Biochemist: The target is a DUF2750 domain-containing protein from Chitinophagaceae.

Target sequence: MTQPGQPNLHPVFVARIIETGVVWALRSDEGFATSESDEYEDVEVLPFWSEEAAAAALARDEWAGFAPEALPLAEFLEKWLPGLHSEDVVVGIDWDEEMTGTEAEPLDIAREIAAALQQSGKSIAFEHYDNVADYLAQLPEADGEE

Starting minibinder: RNKKELSEYDSDPGFLRQRIYKKLKKKHGGDEEKLKKKAYEIADKAPDIFREIYEEEKKKNPRPNLYDVFFKRRKKVEKYIN

Predicted structure:
């Protein structure tokens, strides 16, 4: 689950994005900033941030051509996480300026966000699903399901 | 506000292009500019592929599982790469 020696920012990340309704990525005209997984060979990581300034701090050096882009939380849940899952791409969580942070599987972070929304009683305006319970019921099983 | 139809373009249009390019380069190698052009051409088909799969799935279930639709789209896109 969480690698030793890496701070686990999942709870902070999740709390912030359900409060703001926004997830931040780094985008350019050509695509999104990615890195190689530290945990898995030949696997890409797409980092996301809970705050614009945190994302902006990494827009330098090799990533100087990128800029923070706000993603609505509903879009993150309905389009980004399923798309990344289908491509076997993992998610970076609130990486700092040294690119230190955890990696998460899209399904794991999807479950964490959905559970937090349910616990908080907060509703979200999905494009496709009626509510978070409907979304959560449709998630694939963790043990190698689609 | 009423729910809109799913967008005609992918929520991750730039990301899909870079994924396709990497797959093409790994499988075929060679001229980067030619592979990038092919990746753009394949990626431009993805919204229509997604919509076609989504509408076909709606015949079975009025609310298709988006994880299944994206997985099926990935499989169809890979046929253009192979």
């Amino acid at each position: 689950m969480t690698q030793p020696g890496q701070p686990n920012l999942h709870p902070v990340f999740v709390a912030r994005i359900i409060e703001t309704g926004v997830v931040w990525a780094l985008r350019s005209d050509e695509g999104f900033a990615t890195s190689e997984s530290d945990e898995y060979e030949d696997v890409e990581v797409l980092p996301f941030w809970s705050e614009e300034a945190a994302a902006a701090a990494l827009a330098r050096d090799e990533w100087a051509g990128f800029a923070p882009e706000a993603l609505p939380l509903a879009e993150f849940l309905e389009k980004w996480l399923p798309g990344l899952h289908s491509e076997d791409v993992v998610v970076g969580i609130d990486w700092d300026e040294e690119m230190t942070g955890t990696e998460a599987e899209p399904l794991d972070i999807a479950r964490e966000i959905a559970a937090a929304l349910q616990q908080s009683g907060k509703s979200i305006a999905f494009e496709h699903y009626d509510n978070v319970a409907d979304y959560l019921a449709q998630l694939p099983e963790a043990d190698g399901e689609e | 506000r009423n729910k809109k139809e799913l967008s005609e373009y992918d929520s991750d249009p730039g990301f899909l292009r870079q994924r396709i390019y990497k797959k093409l380069k790994k499988k075929h190698g060679g001229d980067e500019e030619k592979l990038k052009k092919k990746a753009y051409e394949i990626a431009d088909k993805a919204p229509d592929i997604f919509r076609e799969i989504y509408e076909e799935e709606k015949k079975k279930n009025p609310r298709p599982n988006l994880y299944d639709v994206f997985f099926k789209r990935r499989k169809k896109v890979e046929k253009y790469i192979n």

Structural biologist: All the structures here are computed, and effects on binding are judged from those predictions rather than measured.

Biochemist: What does S7Q/L66K do to the starting binder?

Structural biologist: It is predicted to bind far worse. L66, in the binder's third helix, packs against the target's E78, H128 and Y129, and its backbone hydrogen-bonds to Y129. Lysine loses E78 and that bond, and the binder shifts. Loop position 7 makes only glancing contact either way, so burying a charge at 66 is the likelier cost.

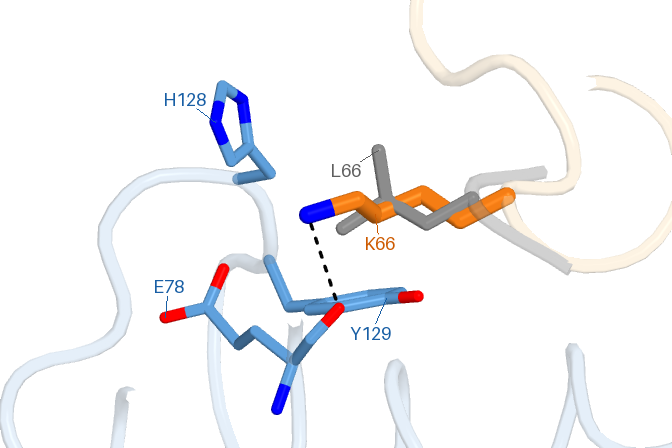
L66K beside the target's E78, H128 and Y129, with the old side chain gray, the new one orange and target residues blue. Each close-up shows one of several predicted models, with close polar atoms joined by dashes; a bond that most other predictions lack is treated as absent in the text.

Biochemist: What about D12I/P13L, where the binder's first helix begins?

Structural biologist: Predicted binding is greatly reduced. Originally D12 rests against the target's W80 and P13 grazes its R27. The variant has no reliable docked arrangement, so contacts cannot explain the loss. Aspartate and proline often help start a helix, and that support may be missing.

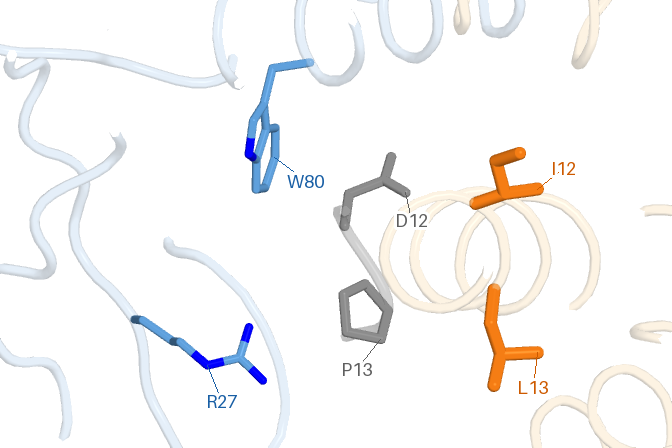
D12I/P13L near the target's R27 and W80, with the variant laid onto the earlier design's pose.

Biochemist: And S11V/Q18F/N65D?

Structural biologist: Predicted binding is essentially unchanged. In the first helix, F18 trades glutamine's hydrogen bond to the target's F32 backbone for packing on its E30 and G31. V11 loosens contact with target K79, and D65 lets go of target Q138. The binder's D12 gains a salt bridge to target R27, so gains and losses may cancel.

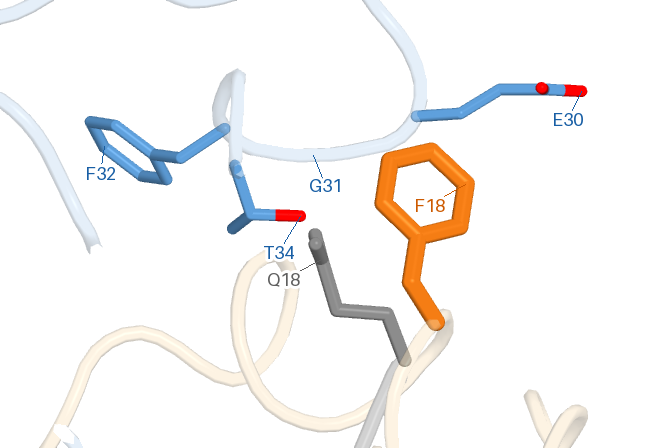
Q18F beside the target's E30, G31, F32 and T34.

Biochemist: How does S11W/R63N/R74E fare?

Structural biologist: It performs about like the start in silico, though the pose moves. W11 spreads over the target's K79, W80 and G83. Loop residue 63 loses salt bridges to target D130 and D134. In the third helix, 74 loses its bridge to target D88 and puts a negative charge near target E87. Either those bridges matter little or tryptophan compensates.

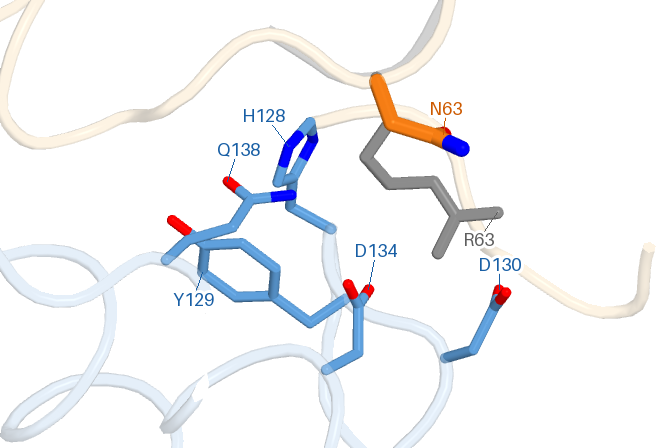
R63N near the target's H128, Y129, D130, D134 and Q138.

Biochemist: What happens with P64Y/F70S?

Structural biologist: The modelled interaction gets weaker. The binder's F70 lies across the target's helical K79, P82 and G83, whereas little serine reaches only P82. Tyrosine at loop position 64 loses the backbone hydrogen bond to target H128, and the binder repositions. Reduced packing and a looser loop could both contribute.

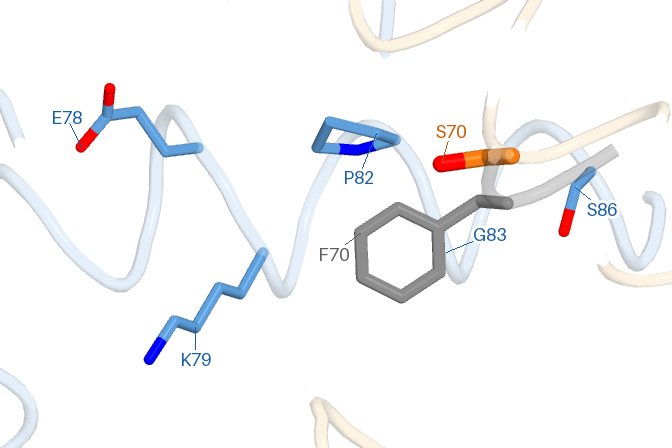
F70S against the target's E78, K79, P82, G83 and S86.

Biochemist: Suppose we take L66K/Y67E?

Structural biologist: The predicted effect is strongly negative, and no convincing complex emerges. In the start, Y67 sits beside L66, nestled among the target's L81, P82, H85, L107, Y135, L139 and P140, with a hydrogen bond to Y135. Putting charges at both positions probably disables a largely hydrophobic anchor.

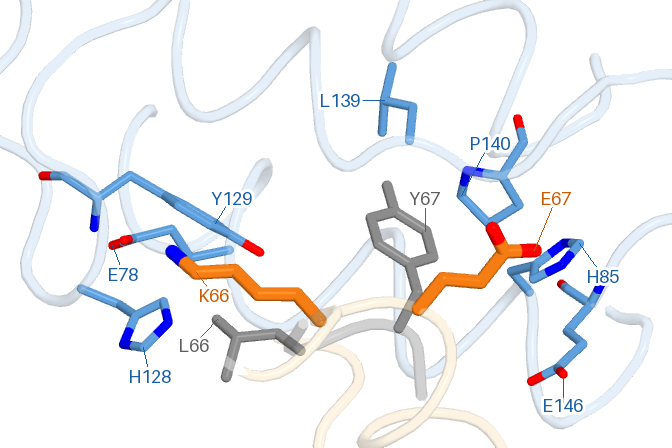
L66K/Y67E near the target's E78, H85, H128, Y129, L139 and P140, with the variant laid onto the earlier design's pose.

Biochemist: What about L6N/R19K/L66K?

Structural biologist: This variant underperforms in silico. R19, in the first helix, forms salt bridges with the target's E44 and E87. Lysine still touches E87 but makes neither bridge, perhaps for want of arginine's broad charged tip. K66 keeps only target H128, and the pose shifts. New contacts from N6 to target F32 and T34 apparently cannot make up the difference.

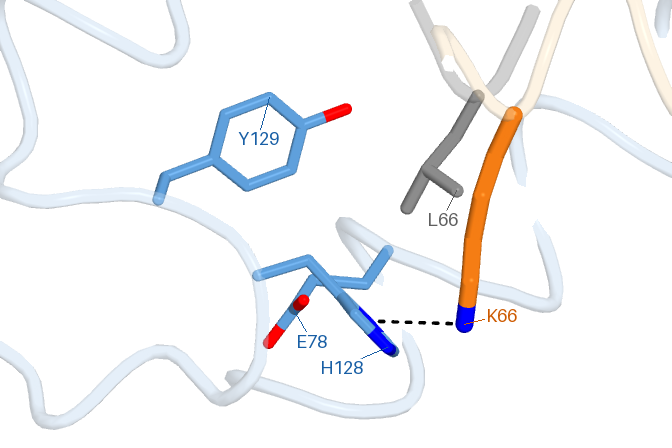
L66K with the target's E78, H128 and Y129.

Biochemist: And L6Y/P13Y/F15V?

Structural biologist: Predicted binding is reduced. F15, in the first helix, covers the target's T34, L46, L84 and V89. Valine loses that mostly nonpolar patch, presumably because it is too short, and both new tyrosines merely brush the target. The binder shifts, breaking the salt bridges from its R19 to target E44 and its K23 to target E87.

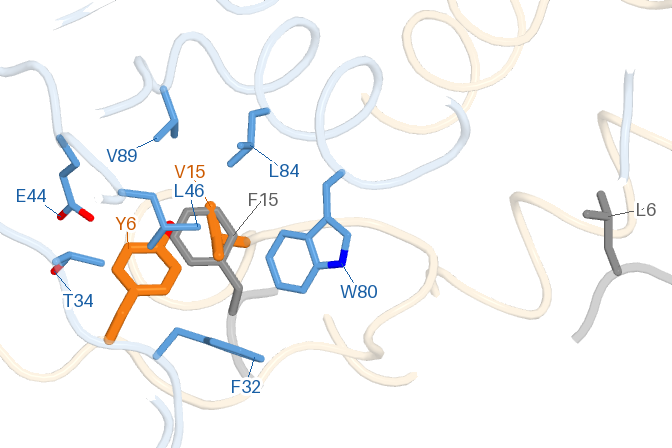
F15V and L6Y near the target's F32, T34, E44, L46, W80, L84 and V89.

Biochemist: How about K3F/Y67E/F70W?

Structural biologist: It is predicted to bind worse. W70 keeps phenylalanine's partners, and F3 makes no lasting contact. E67 hydrogen-bonds to the target's H85 and touches its P140 but abandons the pocket's leucines, while neighbouring L66 loses target E78 and Y129. That points to glutamate suiting this greasy pocket poorly.

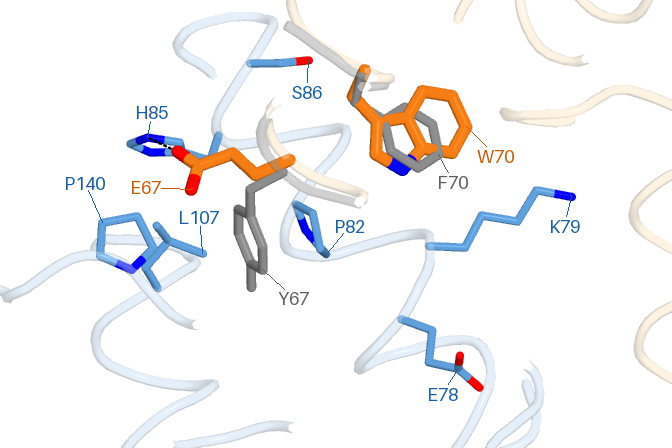
Y67E/F70W among the target's E78, K79, P82, H85, S86, L107 and P140.

Biochemist: What comes of R19Y/F70E?

Structural biologist: The predicted effect is negative. Y19 leans on the target's E87 but cannot form arginine's salt bridges. E70 keeps target P82 and G83 while losing K79, and the binder moves. Removing a positive charge and adding a negative one plausibly both hurt against this acidic target.

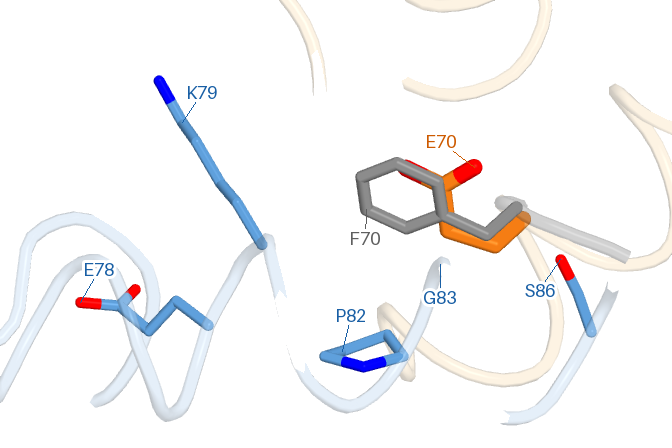
F70E beside the target's E78, K79, P82, G83 and S86.

Biochemist: And R19M/K22E/D68N?

Structural biologist: The modelled interaction weakens. M19 only packs against the target's E87, and E22 loses lysine's salt bridge to target E44, leaving that glutamate without either positive partner. The pose changes too. N68 removes a like-charge encounter with target E146, but any relief seems insufficient.

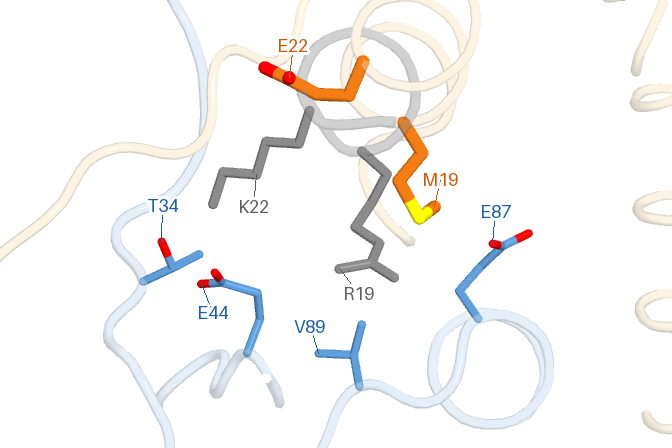
R19M/K22E near the target's T34, E44, E87 and V89.

Biochemist: What does K4E/K22Y/Y67F do?

Structural biologist: It outperforms the start in silico and becomes the running best. F67 gives up the hydrogen bond to the target's Y135 and some packing, but stays against its P82, L107, L139 and P140. Y22 packs on target E44 without a salt bridge, and E4 makes no lasting contact. The pocket may prefer a wholly nonpolar ring, but the contacts don't clearly explain the gain, and no edit is isolated.

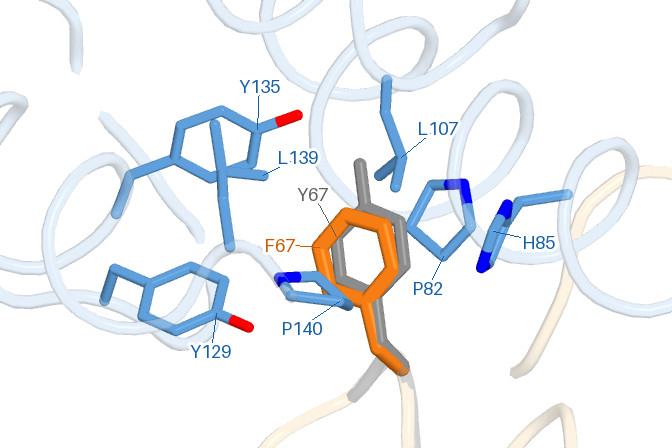
Y67F among the target's P82, H85, L107, Y129, Y135, L139 and P140.

Biochemist: Building on that design, what about F15M/R17L/R19V?

Structural biologist: Predicted binding falls sharply. In the running best, F15 packs against the target's F32, L46, W80, L84 and V89. Methionine keeps only V89 of these, moving toward target T34 and E44. V19 loses the salt bridges, and L17 has no steady partner. The pose shifts, probably because the first helix loses its aromatic and charged anchors together.

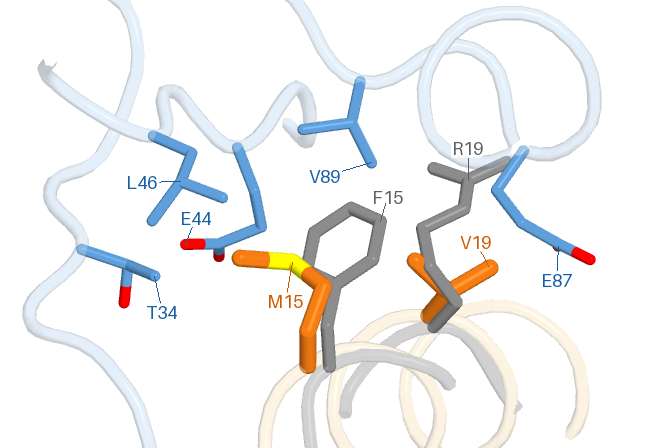
F15M/R19V near the target's T34, E44, L46, E87 and V89, with the old binder laid onto the new pose.

Biochemist: And L16G/F67M/R74K?

Structural biologist: It is predicted to bind much worse than the running best. M67 stays in the pocket, exchanging target L139 for H85, and K74 keeps the bridge to target D88. Those changes look modest, but the binder shifts and its F15 leaves target F32 and L46. L16 hardly touches the target, so glycine may act by destabilizing the first helix, though methionine could also fit less snugly than a ring.

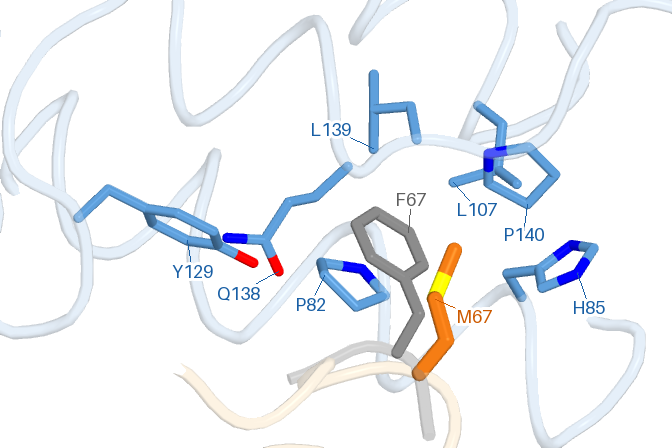
F67M among the target's P82, H85, L107, Y129, Q138, L139 and P140.

Biochemist: How does D10E/L66F/F70R compare?

Structural biologist: The modelled interaction holds roughly level. F66 retains only the target's H128, R70 packs on its P82 and S86, and E10 skims its K79. The contacts don't explain why the lost packing costs so little. Perhaps 66 tolerates another hydrophobic residue, and arginine's long stem partly replaces the ring at 70.

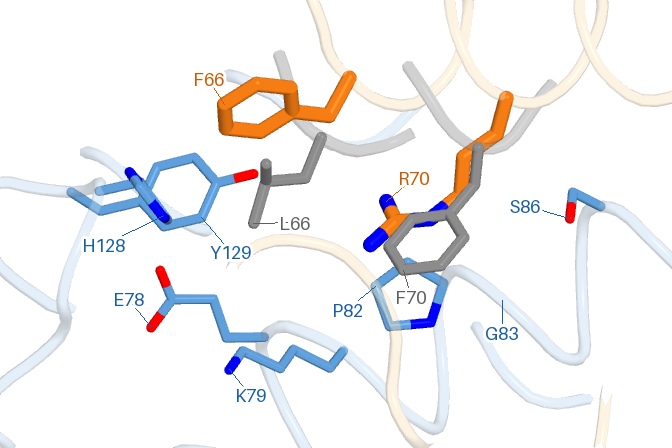
F70R and L66F beside the target's E78, K79, P82, G83, S86, H128 and Y129.

Biochemist: What about R63Q/N65S, in the loop before the third helix?

Structural biologist: Predicted binding is improved, making this the new running best. Q63 exchanges salt bridges to the target's D130 and D134 for packing on its Y129 and D134. S65 keeps the hydrogen bond to the target's Q138 backbone and adds one to its side chain. The binder's P64 gains a backbone bond to target Y129, and its L66 reaches target P82. Smaller polar residues may let the loop sit closer, though the credit belongs to the pair.

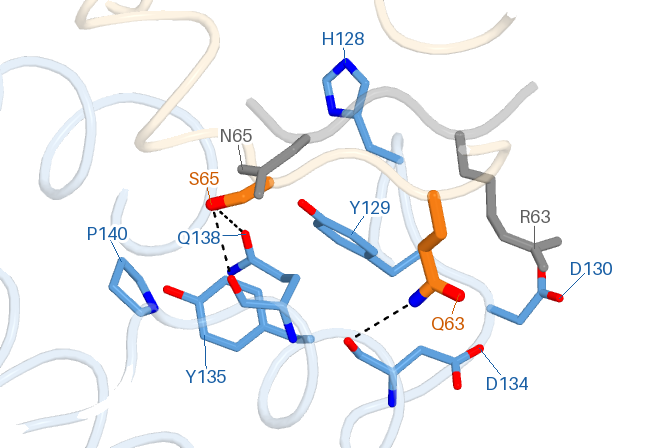
R63Q/N65S beside the target's H128, Y129, D130, D134, Y135, Q138 and P140.

Biochemist: Which design is best overall?

Structural biologist: The one carrying K4E/K22Y/R63Q/N65S/Y67F. It has a confidently modelled interface and is predicted to bind far better than the start.

Final sequence: RNKEELSEYDSDPGFLRQRIYYKLKKKHGGDEEKLKKKAYEIADKAPDIFREIYEEEKKKNPQPSLFDVFFKRRKKVEKYIN

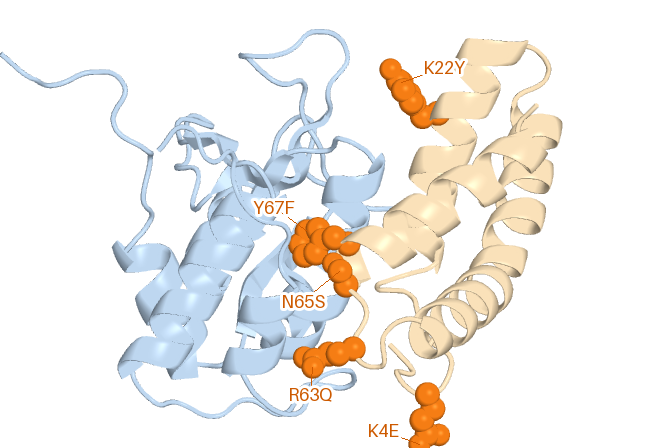
The whole final complex, with the target pale blue, the binder pale orange and side chains that differ from the start as orange spheres.

Biochemist: So what does this target want from a binder?

Structural biologist: The predictions favor two anchoring regions, although the evidence comes from combined edits. The first helix wants phenylalanine at 15, against the target's F32, L46, W80 and L84, and arginine at 19, bridging its E44 and E87. The binder's K23 and K26 add bridges to target E87 and D42.

The third helix wants a hydrophobic residue at 66, by the target's H128 and Y129, and an aromatic ring at 67, among its P82, L107, L139 and P140. Position 70 seems to need a large side chain over target P82, with phenylalanine retained and arginine tolerated. In the preceding loop, neutral polar Q63 and S65 are favored together, and salt bridges from 22, 63 and 74 appear dispensable.

The predictions argue against lysine at 66, glutamate at 67, serine or glutamate at 70, and replacing F15 or R19. They also suggest keeping the first helix well formed, by preserving the binder's D12 and P13 and avoiding glycine at 16.